Side-chain swaps in a minibinder against demethyldecarbamoylnovobiocin O-methyltransferase

The target is bacterial demethyldecarbamoylnovobiocin O-methyltransferase.

Target sequence: MKGDLRTGACEMDRSDQLENIDGEYLASEISRLRAAYLDLMCDSLVGRLNRDPAIQPHIGGYDENHRLNGWDWPSVAPSMIGARRMRHLRAECERVISGGVAGDFLEAGVWRGGAAMMMRAALKAYGVTDRRVIAADTFDGQPLDTDPEDSAAFLREEPVFAVPLYEVRATFERYGLLDRQVVFLEGPFAETLANAPVERLAILRLDGDTFSSARDTLAALYDKLSPGGSVILDDYYLFEDNRRAVDIFRAEREIVDPIVGIDDYGGYWVKERRSTAC

Starting binder sequence: MIARIDLYVFNGRLIVIKFYDKDGKKLDSVLALSYKPMPKKEILELVVKVLKALKIKDLDKNFEAIMYRFDGGKDKRKLDAEDVEFIREGLK

Every structure and every verdict on binding here comes from computation, not measurement.

Binder L31 rests against target I55 and W73, while binder K74 hydrogen-bonds to target E149 and forms a salt bridge with D241. What does L31F+K74F do?

Result: Predicted affinity is higher, and both swaps carry forward. The binder shifts, and F31 meets target Q56, W73, L155, E158 and F161, while F74 has no lasting contact. A hydrophobic residue plausibly suits the partly aromatic site around F31, but neither swap can be credited alone.

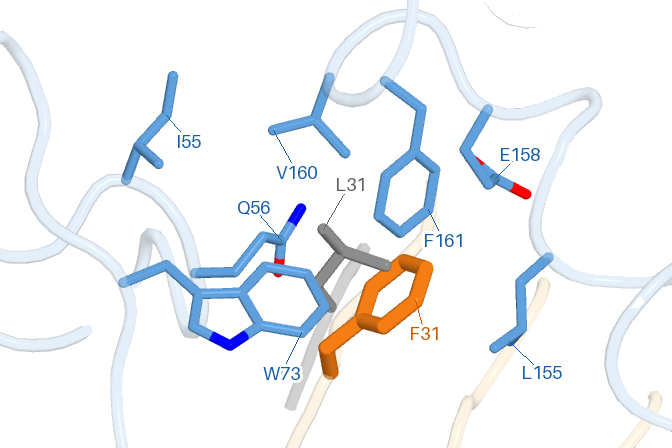
L31F near target W73, L155 and F161, with the old side chain gray, the new one orange and target residues blue. Each close-up shows one of several predicted models, with close polar atoms joined by dashes; only those that persist from model to model count as bonds in the text.

Binder R13 hydrogen-bonds to the target's D264 backbone and touches Y265, and binder L33 lies against target W71, W73 and Y265. How does R13M+L33P fare?

Result: The modelled interaction gets weaker, so the mutant is dropped. M13 touches target Y237, L238 and Y265, while P33 touches target H66 and W71, losing two aromatic partners. Proline may also disturb the binder's strand.

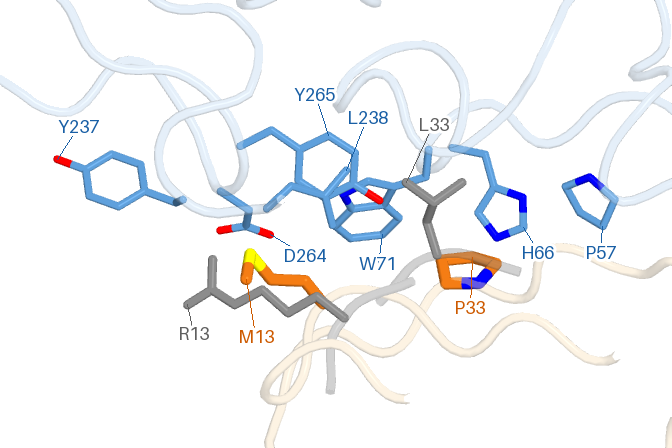
L33P and R13M near target H66, W71 and Y265.

What if L33T alone replaces the leucine beside target W71, W73 and Y265?

Result: Predicted affinity is much lower. T33 hydrogen-bonds to the target's W71 backbone but gives up the packing on all three rings, probably being too short and polar to cover them.

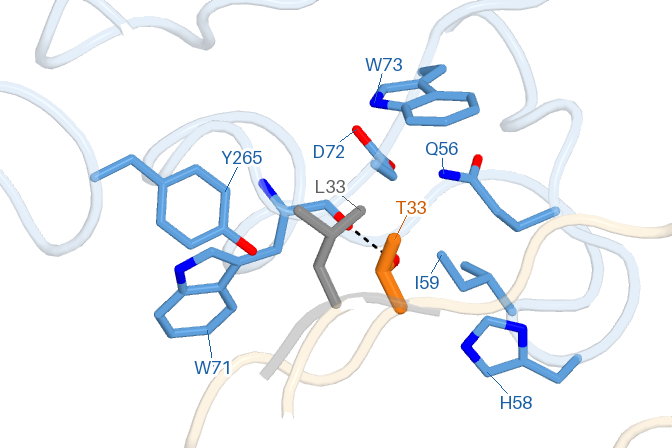
L33T near target W71, W73 and Y265.

Binder K18 pairs with target E157 and E158 and hydrogen-bonds to the F154 backbone. Binder L33 covers the three rings, and binder A53 touches target I59. What follows from K18H+L33M+A53I?

Result: The combination is predicted to be very damaging. H18 only grazes target E158, M33 loses target W73, and I53 stays on target I59. Losing salt bridges to a shorter, mostly neutral histidine is one likely contributor.

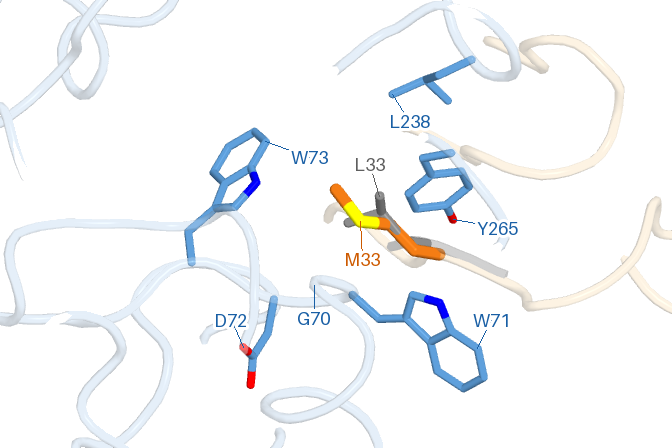
L33M near target W71, W73 and Y265.

Binder F31 sits among target Q56, W73, L155, E158 and F161. What is the effect of F31Q?

Result: The modelled interaction gets far weaker, and the binder cannot be placed reliably. A polar amide presumably suits this largely hydrophobic site poorly.

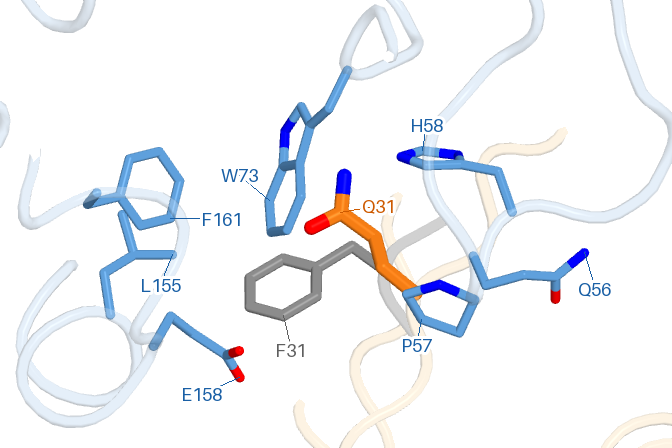
F31Q with target W73, L155 and F161.

Binder R13 contacts target D264 and Y265, binder S29 hydrogen-bonds to target Q56, H58 and E158, and binder F70 touches target S151 and F154. How does R13V+S29H+F70Y compare with the best design so far?

Result: Predicted affinity is far lower. With no dependable binding arrangement, contacts cannot show which swap is responsible.

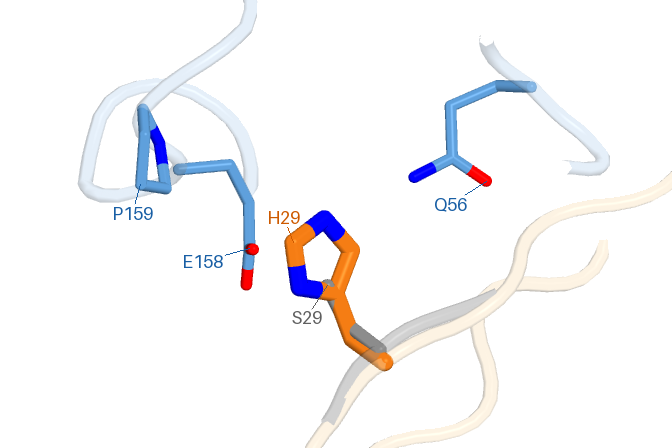
S29H laid onto the earlier design's pose, near target Q56, E158 and P159.

Binder R13 reaches target D264 and Y265, binder K18 pairs with target E157 and E158, and binder F31 lies by target W73 and F161. What happens with R13P+K18R+F31L?

Result: This mutant is predicted to be highly damaging, and its position on the target is uncertain. Proline lacks the backbone hydrogen used in strand pairing, making R13P a suspect, though it is not tested alone.

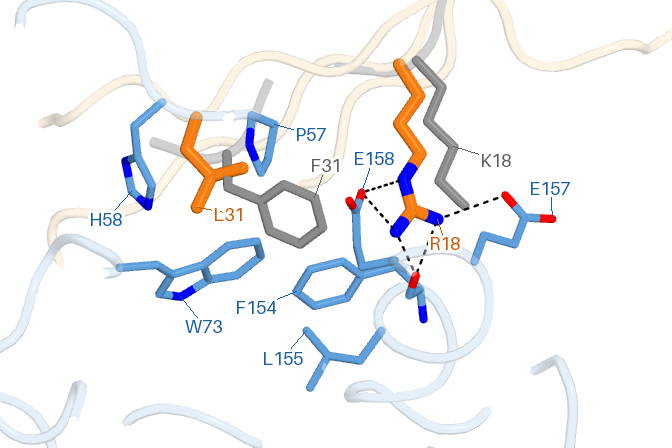
F31L and K18R with target W73, F154 and E158.

Binder K26 forms a salt bridge with target E158, binder A53 touches target I59, and binder F70 meets target S151 and F154. What does K26R+A53V+F70Y bring?

Result: The modelled interaction gets much weaker. In a shifted pose, R26 keeps the salt bridge, V53 meets target P57, and Y70 retains only target S151. Both mutants containing F70Y fare badly, hinting at an unwelcome hydroxyl, but each carries other swaps.

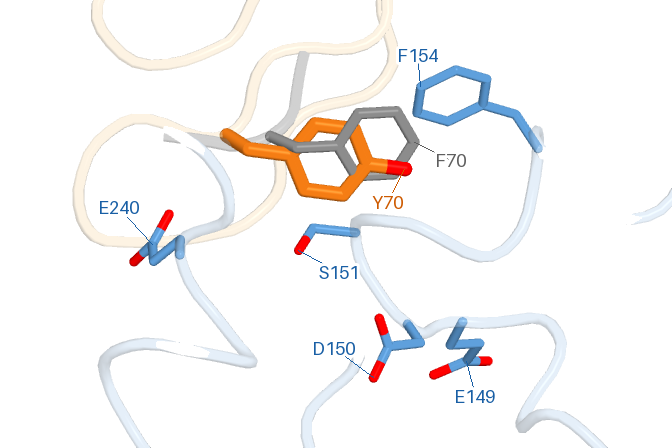
F70Y near target S151, F154 and E240.

Binder L14 rests on target F239, binder L54 touches target I59, and binder G72 skims target E240. How does L14V+L54Q+G72R turn out?

Result: Predicted affinity is much lower, and no trustworthy pose emerges. Replacing two leucines may cost hydrophobic packing, and arginine may crowd the loop, but the cause is unresolved.

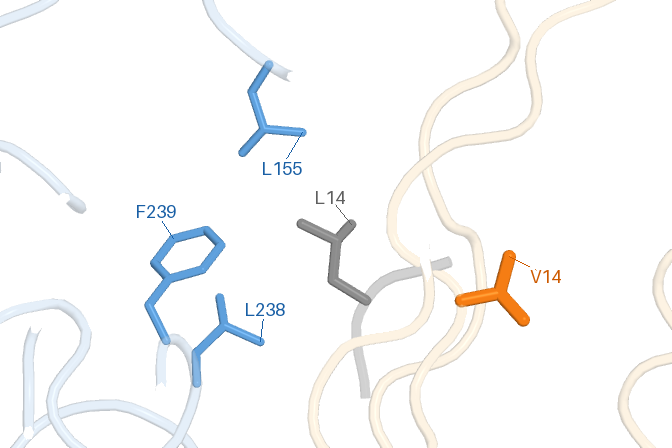
L14V laid onto the earlier design's pose, near target L155, L238 and F239.

Binder R13 contacts target D264 and Y265, binder K26 pairs with target E158, and binder L33 spans target W71, W73 and Y265. What comes of R13Q+K26A+L33V?

Result: Together the swaps are predicted to be very damaging. Q13 and A26 hold no stable contacts, and V33 reaches only target W71. Both the missing salt bridge and the reduced aromatic coverage could contribute.

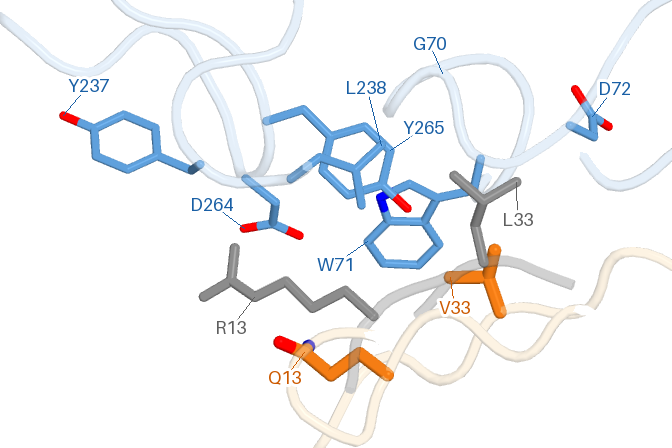
L33V and R13Q near target W71, D264 and Y265.

Binder A32, in the strand between F31 and L33, has no consistent target contact. What does A32V do?

Result: The swap is predicted to be advantageous and joins the best design so far. V32 has no consistent contact either, so direct packing does not explain the gain. Valine favors strands and may steady this one. Elsewhere, binder F10 and V16 gain target F154, while binder F10 and F31 lose target L155.

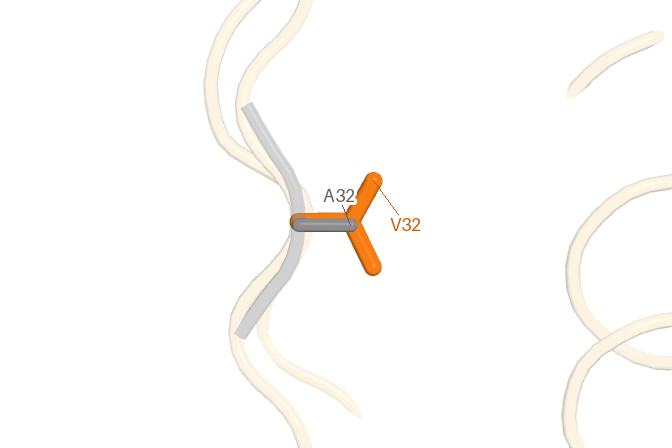
A32V, with no target residue close enough to be drawn.

Binder F70 now touches target D150 and S151, binder D71 grazes target E240, and binder F74 meets target E149. What is the outcome of F70S+D71S+F74S?

Result: Predicted affinity is far lower. The binder moves, with S70 and S74 hydrogen-bonding to target E149, and S71 to the target backbone at D150, S151 and F154. These bonds apparently cannot make up for two lost rings and the altered pose.

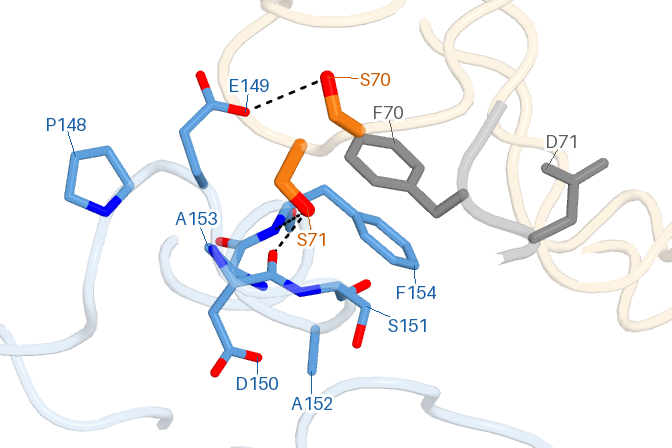
D71S and F70S near target E149, S151 and F154, with the old binder laid onto the new pose.

Binder R13 hydrogen-bonds to target D264. Binder K18 pairs with target E158 and bonds to the F154 and R156 backbone, and binder Y35 touches target W71. How does R13M+K18R+Y35P fare?

Result: The modelled interaction gets stronger, and all three swaps are kept. M13 lies against target Y265, R18 keeps the salt bridge while resting on target F154, and P35 meets target W71 and D264. Added nonpolar contact and a stiffer loop may help, though the contributions cannot be separated.

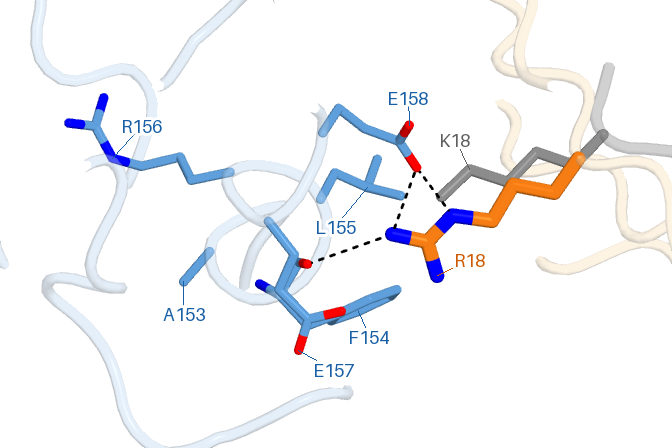
K18R near target F154, E157 and E158.

With binder M13 on target Y265 and binder P35 on target W71 and D264, what does M13H+P35F change?

Result: Predicted affinity is much lower. H13 still touches target Y265, and F35 keeps target W71 but loses D264. Such modest contact changes hardly explain the drop, so loop shape or hydrophobicity at position 13 may matter.

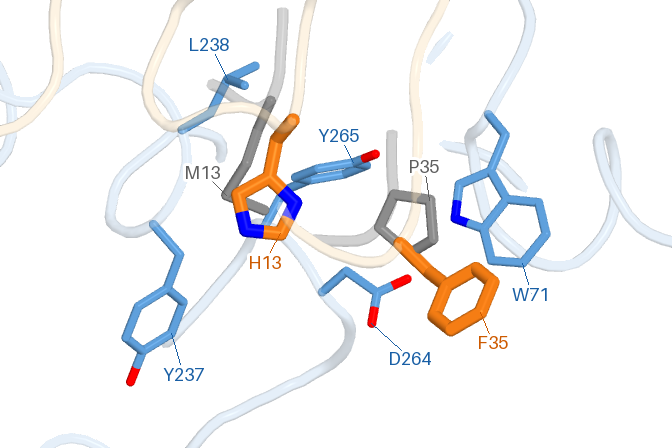
M13H and P35F near target W71, D264 and Y265.

Binder F31 now contacts target W73, E158, V160 and F161, with a backbone hydrogen bond to Q56. What happens with F31L alone?

Result: The swap is predicted to be tolerated, with about the same affinity, and F31 stays. Leucine keeps all those partners except target V160, suggesting that the site needs hydrophobic bulk more than a ring.

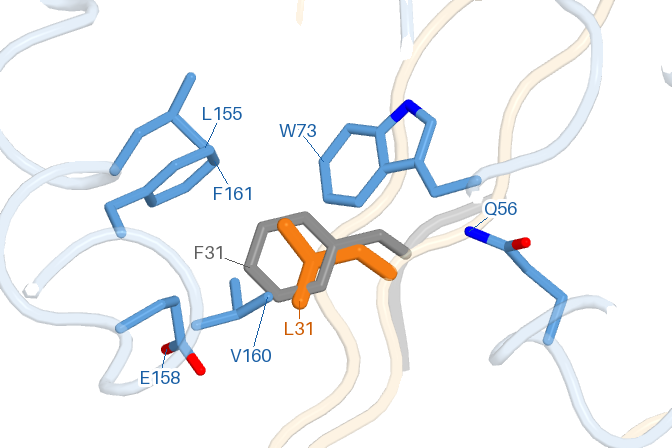
F31L near target W73, V160 and F161.

On the binder's helix, L46 brushes target H58 and V50 rests against it, while binder F74, on a strand, has no lasting contact. What does L46Q+V50I+F74Y do?

Result: Predicted affinity is essentially unchanged, and the mutant is not adopted. Q46 and I50 meet target H58 much as before, and Y74 still lacks a regular partner, which probably explains the indifference.

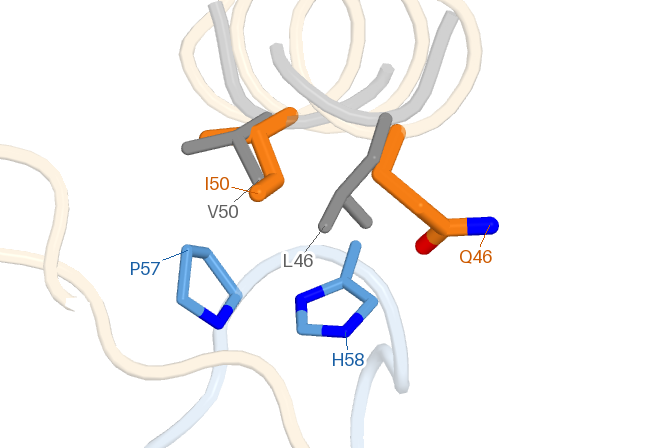
V50I and L46Q near target P57 and H58.

The best design overall carries R13M+K18R+L31F+A32V+Y35P+K74F. Its interface is confidently modelled, and its predicted affinity is far higher than that of the starting binder.

Final binder sequence: MIARIDLYVFNGMLIVIRFYDKDGKKLDSVFVLSPKPMPKKEILELVVKVLKALKIKDLDKNFEAIMYRFDGGFDKRKLDAEDVEFIREGLK

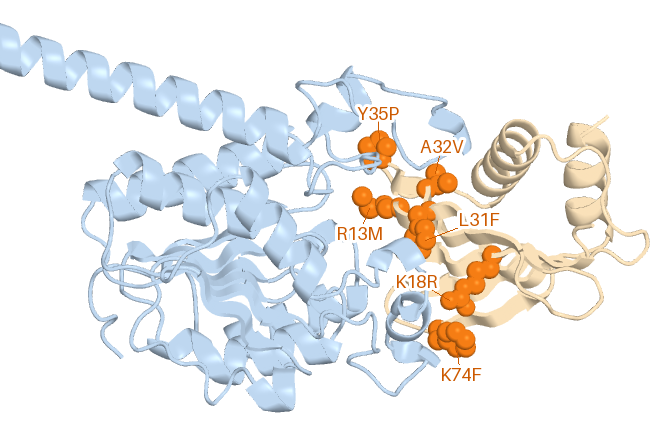
The final complex, with the target pale blue, the binder pale orange and side chains that differ from the start as orange spheres.

Against this target, the predictions favor a binder strand that presents hydrophobic side chains to aromatic patches. Binder position 31 takes phenylalanine or leucine against target W73 and F161, position 33 does best with leucine across target W71, W73 and Y265, and valine is preferred to alanine between them. Binder M13, R18 and P35 are favored as a set. The best model also keeps positive side chains at binder positions 18 and 26 beside target E158, binder F10 and L14 on target F239, and the helix against target P57 and H58.

The predictions argue most directly against polar residues at binder positions 31 and 33. Less certainly, since the swaps come in groups, they disfavor proline within the contacting strands, removing the charges facing target E158, and replacing binder F70.